Stepwise mutation of a nanobody against a Methanobacteriaceae protein

The target was the dinitrogenase iron-molybdenum cofactor biosynthesis domain-containing protein from Methanobacteriaceae.

Target sequence: MKIAVASSDQINTDHFGRARGFAIYQWNGDEVEFIEYMENNINPEEKHQWQEGLNILGDCEVIIASQAGMKAKYGIKKANLKLVEDEGTIEEVLERFIKHEKFMSKL

Starting nanobody (VHH), numbered sequentially along the chain: QVQLQESGGGSVQPGGSLTLSCAASGYTFSDLLMGWFRQAPGKENEGVAAIYPNSDTATYADSVKGRFTISRDNAKDTVYLRMNSLKPEDTAIYYCASARYIRGSDPLEVYWGQGTQVTVSS

Co-folded model of the target and the binder:
Amino acid sequence: MKIAVASSDQINTDHFGRARGFAIYQWNGDEVEFIEYMENNINPEEKHQWQEGLNILGDCEVIIASQAGMKAKYGIKKANLKLVEDEGTIEEVLERFIKHEKFMSKL
Amino acid sequence: QVQLQESGGGSVQPGGSLTLSCAASGYTFSDLLMGWFRQAPGKENEGVAAIYPNSDTATYADSVKGRFTISRDNAKDTVYLRMNSLKPEDTAIYYCASARYIRGSDPLEVYWGQGTQVTVSS
Repeated sequence: MKIAVASSDQINTDHFGRARGFAIYQWNGDEVEFIEYMENNINPEEKHQWQEGLNILGDCEVIIASQAGMKAKYGIKKANLKLVEDEGTIEEVLERFIKHEKFMSKL
Repeated sequence: QVQLQESGGGSVQPGGSLTLSCAASGYTFSDLLMGWFRQAPGKENEGVAAIYPNSDTATYADSVKGRFTISRDNAKDTVYLRMNSLKPEDTAIYYCASARYIRGSDPLEVYWGQGTQVTVSS
């Protein structure tokens, strides 16, 4: 499972449409591994540029961001991607996501 | 000791709606992962919906997306499952479940309610 975390400083989550990039992680069901940081070459203040972010994230299954606009939420849903809105450090939001997924699937 | 009490189950026709409730006690509610699980006859227990502690963020099984909504009311220490457009396939015992969020690698400890029957049939 590939997880994209919207982040501008590679420490904290950021808004999906305004983040400077996405920290990409691979989760194998047990461990999480950092893969790369993908820079977001869009102007975060312009609408419709969230579509370019989605194209870059084409093989990701989950997006974690502090917030996302309504059009971005709709586009993420249409692309069959899961959006998690969570605020904190990348480490904190990844840990919460994994525990939530383990809770959901443990049964 | 987290204690969970479900209510709101029953029988409804296909296309109908029900809302399940689960009251939690014995721990700080805002620190609990809360969720709904179900077990249909002859099937394994499956996760239906779960909601983050202190958040509106929720996840759903693919089979219920767009039809079910989980929510929490921290003032009442209660989680809800609003089920719309019910299908016969949704017939199951529905269980409220919770887990204490503990940072680090500690084993996930899950607490269960007694279950409430939902039957969808003509």

All structures and binding effects reported here were predicted by computation, and none was measured experimentally.

In trial 1, Ala97Leu + Ser98Pro + Gly104Trp was predicted to weaken binding relative to the starting design. In the binder's CDR3, Ala97 had rested against target Phe103, Ser98 had grazed the same ring, and the Gly104 backbone had hydrogen-bonded to target Glu95. The variant could not be placed reliably, so its contacts were unknown. The larger side chains may have crowded the target helix, or proline may have distorted the base of the loop.

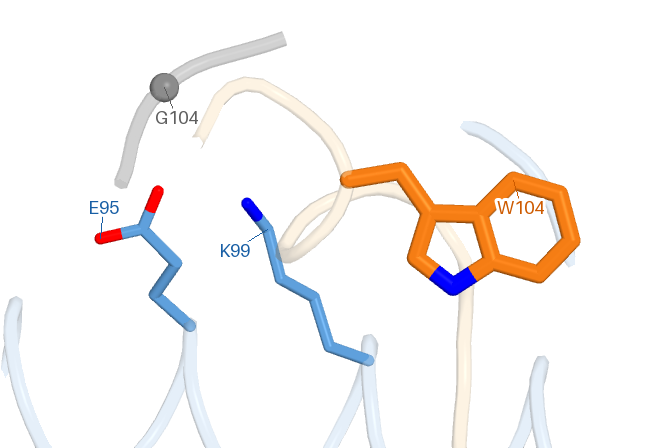
Gly104Trp overlaid on the earlier pose near target Glu95 and Lys99, with the old side chain gray, the new one orange and target residues blue. The close-ups each come from a single predicted structure, whose polar contacts are dashed; the text follows the consensus of the predictions, so the two can differ.

In trial 2, Tyr101Phe + Arg103Phe was predicted to leave binding about unchanged, and the starting design remained the running best. Binder Tyr101 had lain against target Arg96 and Lys99, while binder Arg103 had formed salt bridges with target Glu92 and Glu95. Phenylalanine kept the ring at 101 but removed the charge at 103. The salt bridges may therefore have been dispensable, although an uncertain pose left this in doubt.

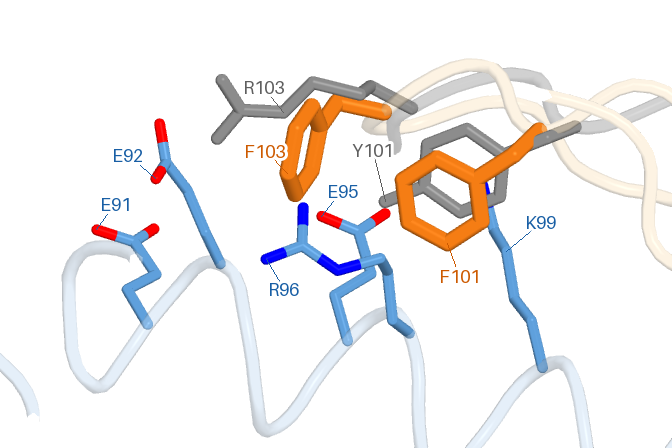
Arg103Phe and Tyr101Phe, with target Glu92, Glu95, Arg96 and Lys99.

Trial 3, Thr59Met + Gly104Lys, was a predicted setback. Thr59 in CDR2 had touched and hydrogen-bonded to target His100, and the binder's Gly104 backbone had bonded to target Glu95. No dependable pose emerged. Methionine lacked the threonine hydroxyl and lysine added positive charge near target Lys99, so either mutation could have been responsible.

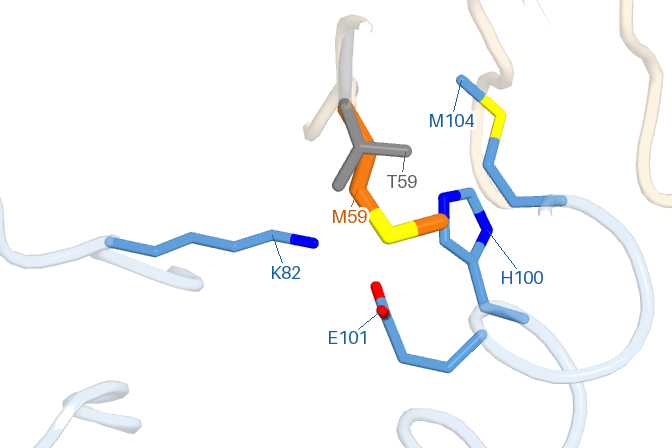
Thr59Met overlaid on the earlier pose, with target Lys82, His100, Glu101 and Met104.

In trial 4, Arg103Lys + Glu109Asp was predicted to benefit binding relative to the running best, and both mutations were carried forward. Binder Lys103 kept the salt bridge to target Glu92 but lacked arginine's packing against that residue and its bridge to target Glu95. Binder position 109 had no consistent target contact before or after. The contacts did not explain the gain.

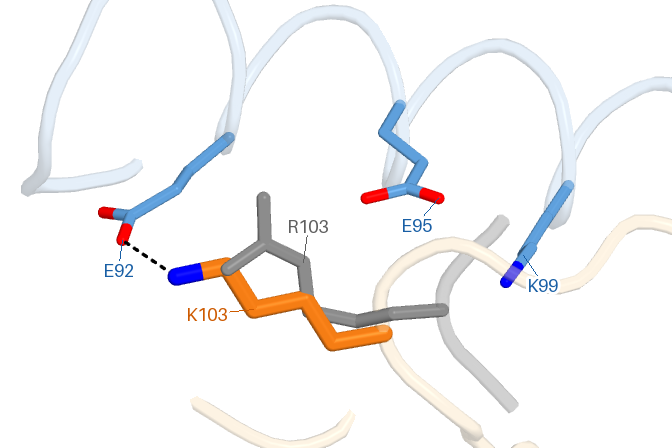
Arg103Lys, with target Glu92, Glu95 and Lys99.

In trial 5, Ile51Phe + Asp106Asn was expected to give a poorer binder than the running best. Ile51 in CDR2 had only brushed target His100, whereas Asp106 in CDR3 had formed a salt bridge with target Lys102. The new contacts could not be determined. Neutral asparagine would have given up the charge pairing, and the bulkier phenylalanine may have disturbed CDR2.

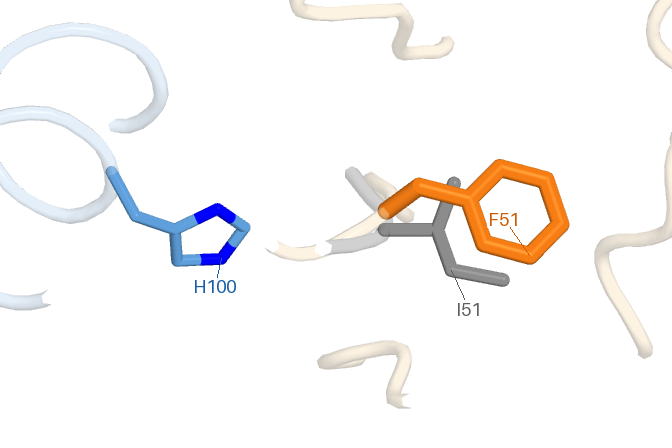
Ile51Phe, with target His100.

Trial 6, Leu33Gln + Ser55Glu + Leu108Asn, was computed to be a setback. Leu33 in CDR1 had sat against target His100 and Phe103, and Leu108 in CDR3 against target Lys99 and Phe103. Binder Ser55 had hydrogen-bonded to the backbone of target Glu85. With the pose unresolved, plausible causes included reduced nonpolar cover from position 108 and repulsion between the new glutamate and target Glu85.

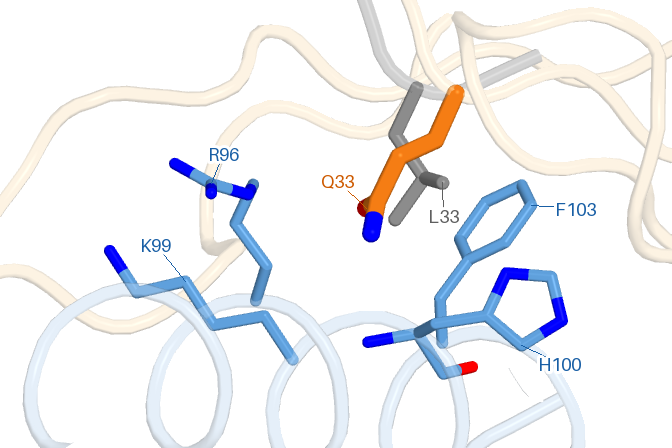
Leu33Gln, with target Arg96, Lys99, His100 and Phe103.

In trial 7, Ser98Leu + Gly104Ile was predicted to be strongly detrimental relative to the running best. Binder Ser98 had made only marginal contact with target Phe103, and binder Gly104 had bonded through its backbone to target Glu95. The variant had no reliable placement. A branched side chain at 104 may have hindered the loop's close approach to the helix, although leucine at 98 could also have reshaped CDR3.

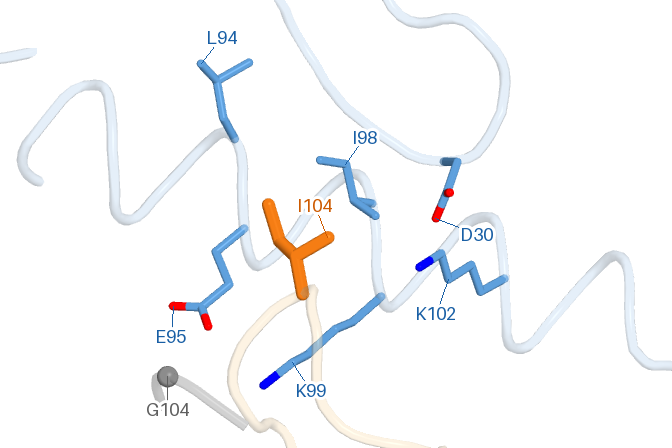
Gly104Ile overlaid on the earlier pose, with target Glu95, Ile98, Lys99 and Lys102.

In trial 8, Leu33Pro + Tyr52Phe + Ala99Asp was predicted to leave the nanobody a poorer binder than the running best. Binder Leu33 and Ala99 had both contacted target Phe103, and binder Tyr52 had lain across target Val84, Arg96, Phe97 and His100. The new arrangement was uncertain. Burying a charge at 99, straining the backbone at 33 or losing the hydroxyl at 52 could each have contributed.

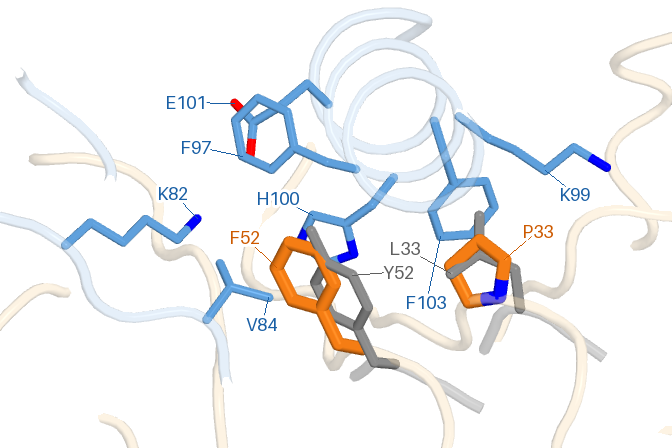
Tyr52Phe and Leu33Pro, with target Val84, Phe97, His100 and Phe103.

Trial 9, Gly35Lys + Ile51Leu, amounted to a predicted setback. Binder Gly35 had been just within reach of target Phe103, as had binder Ile51 of target His100. Although the variant's contacts were undetermined, a long, charged lysine seemed ill suited to the space beside the target's aromatic ring. A cost from the milder change at 51 was not excluded.

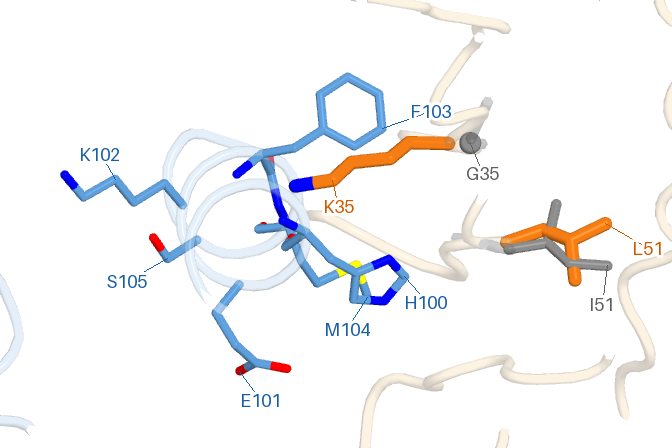
Gly35Lys and Ile51Leu overlaid on the earlier pose, with target His100, Phe103 and Met104.

In trial 10, Leu33Asp + Thr57Ser was modelled as beneficial for binding, and the variant became the running best. Binder Asp33 retained leucine's contacts with target His100 and Phe103 and added a hydrogen bond to His100. Binder Ser57, like threonine, touched target Val84 and bonded to the Glu85 backbone, while binder Tyr52 lost contact with target Arg96. A carboxylate is a good hydrogen-bond partner for histidine, which offered a plausible reason for the gain, but neither mutation was tested alone.

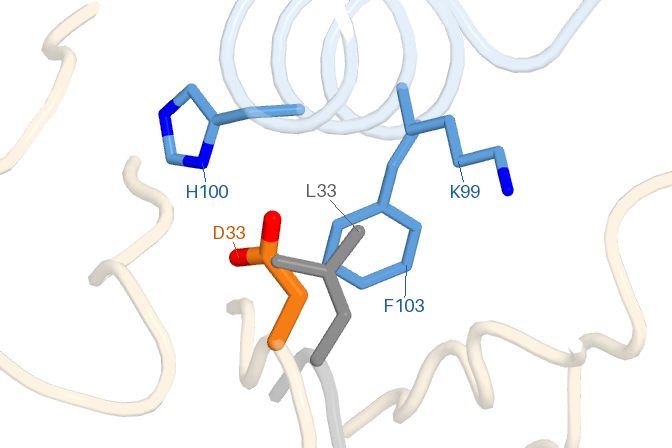
Leu33Asp, with target Lys99, His100 and Phe103.

In trial 11, Ala50Ile + Ile51Arg was expected to give a far poorer binder than the running best. Ala50 in CDR2 had fitted against target Phe103 and Met104, with binder Ile51 at the fringe of target His100. No trustworthy pose was obtained. Isoleucine may have overfilled a space suited to a methyl group, and arginine may have disrupted the nonpolar packing beneath CDR2.

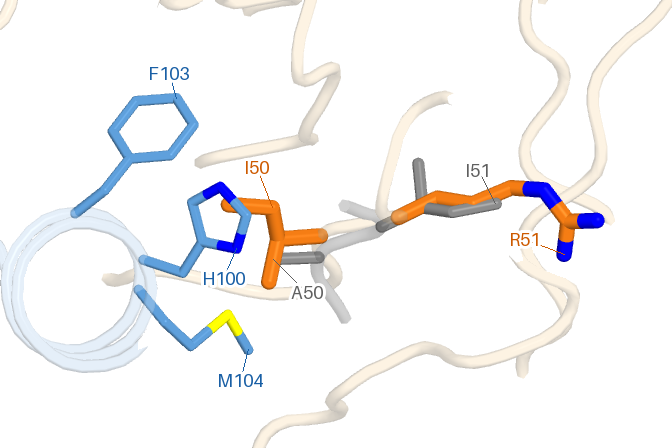
Ala50Ile and Ile51Arg, with target His100, Phe103 and Met104.

Trial 12, Gly35Lys + Ser57Trp + Ala58Tyr, was a large predicted setback. Binder Ser57 had met the target strand at Val84 and Glu85, while binder Ala58 and Gly35 had skimmed target Lys82 and Phe103, respectively. The new contacts were unresolved. Gly35Lys recurred from trial 9 and remained a suspect, and the bulky aromatic residues may also have pushed CDR2 off the strand.

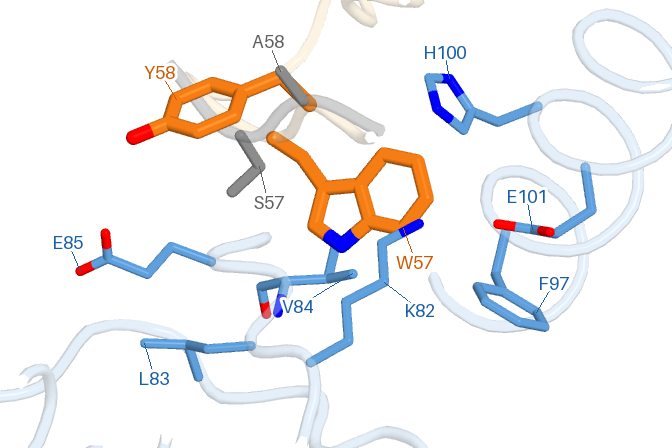
Ser57Trp and Ala58Tyr overlaid on the earlier pose, with target Lys82, Leu83, Val84 and Glu85.

In trial 13, Asp33Ser + Tyr52Arg was predicted to impair binding severely relative to the running best. Binder Asp33 had hydrogen-bonded to target His100, and binder Tyr52 had covered target Val84, Phe97 and His100. The variant could not be positioned with confidence. Serine may have been too short to keep the bond, and arginine probably matched this largely nonpolar patch less well than an aromatic ring.

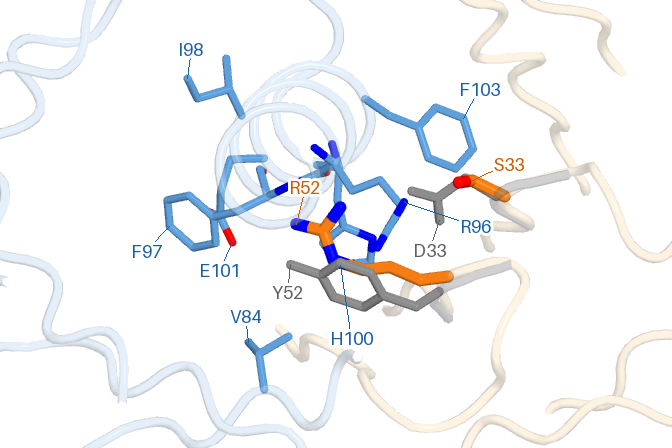
Tyr52Arg and Asp33Ser overlaid on the earlier pose, with target Val84, Arg96, Phe97, His100 and Phe103.

In trial 14, Arg100Asp + Tyr101Ile + Ser105Pro was predicted to give a better binder than the running best, and all three mutations were kept. Binder Ile101 preserved the contact with target Lys99 but lost tyrosine's hydrogen bond to the target His100 backbone. Before and after, binder position 100 made no steady contact and position 105 only grazed target Lys99. The backbone of binder Gly104 gained a hydrogen bond to that lysine, while binder Tyr52 and Leu108 lost contact with target Phe97 and Lys102, respectively. Proline may have stiffened CDR3 favorably, and the more negative loop may have suited the basic residues of the helix, but the contributions were not separated.

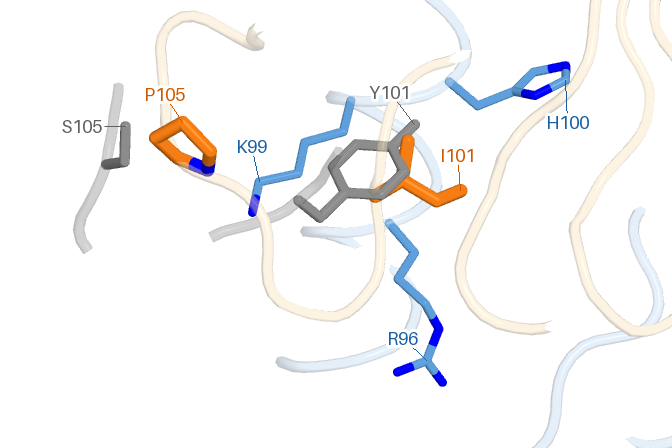
Tyr101Ile and Ser105Pro, with target Arg96, Lys99 and His100.

Trial 15, Tyr52His + Ser57Tyr + Gly104Gln, was computed to be a major setback. Binder His52 only skimmed target Val84 and His100, where tyrosine had sat closely. Binder Tyr57 reached target Lys82, Val84, Phe97 and His100 and bonded to Glu101, but lost serine's bond to the Glu85 backbone. Binder Gln104 kept the backbone bond to target Lys99. Elsewhere, binder Thr59 traded its bond to target Lys82 and its packing against His100 for a bond to Glu101, and binder Asp56 came close to the like-charged target Glu85. The pattern suggested a shift of CDR2 that the new contacts did not offset.

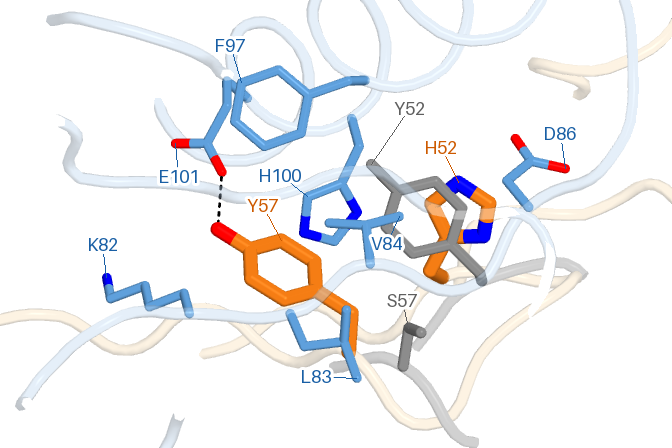
Ser57Tyr and Tyr52His, with target Lys82, Val84, Phe97, His100 and Glu101.

In trial 16, Ile101Tyr + Ile102Val was predicted to be highly detrimental relative to the running best. The restored binder Tyr101 kept the contact with target Lys99, and also touched target Arg96 and bonded to its backbone. Binder Val102 lost isoleucine's packing against target Arg96 but formed a backbone bond to Lys99, and binder Tyr52 regained target Phe97. The lost packing at 102 may have mattered, but the contacts did not account for so large a decline.

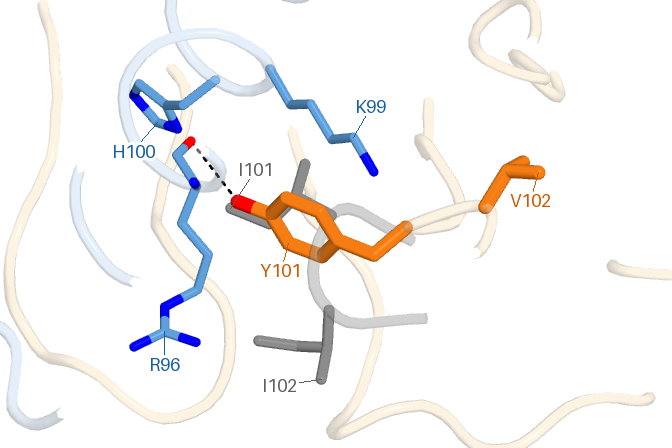
Ile101Tyr and Ile102Val, with target Arg96, Lys99 and His100.

The best design overall came from trial 14 and carried Leu33Asp + Thr57Ser + Arg100Asp + Tyr101Ile + Arg103Lys + Ser105Pro + Glu109Asp. It was predicted to bind far better than the starting design, and its interface was modelled with confidence.

Final sequence: QVQLQESGGGSVQPGGSLTLSCAASGYTFSDLDMGWFRQAPGKENEGVAAIYPNSDSATYADSVKGRFTISRDNAKDTVYLRMNSLKPEDTAIYYCASADIIKGPDPLDVYWGQGTQVTVSS

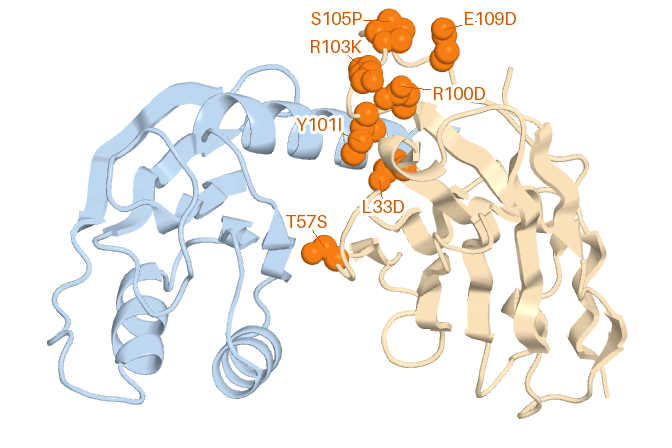
The final complex, with the target pale blue, the binder pale orange and side chains that differ from the start shown as orange spheres.

Taken together, the predictions favored a mostly nonpolar cradle for target Phe103 and Met104, with small residues at binder positions 35, 50, 97 and 99 and larger ones at Phe37, Leu108 and Val110. Target His100 was best served by hydrogen-bond partners at binder Asp33 and Thr59, together with the ring of Tyr52. Small hydroxyl residues at binder positions 55 and 57 suited the backbone of target Glu85. In CDR3, the favored design set Ile101 and the Gly104 backbone against target Lys99, Ile102 against target Arg96, and Asp106 opposite target Lys102.

The predictions disfavored variants that added bulk or charge at the cradle's small positions, placed aromatic residues at binder position 57, or replaced binder Ile51, Tyr52 or Gly104. Because every trial combined mutations, these preferences remained inferences. Added contacts alone were a poor guide to predicted binding, and the variants that improved it left the small residues around target Phe103 intact.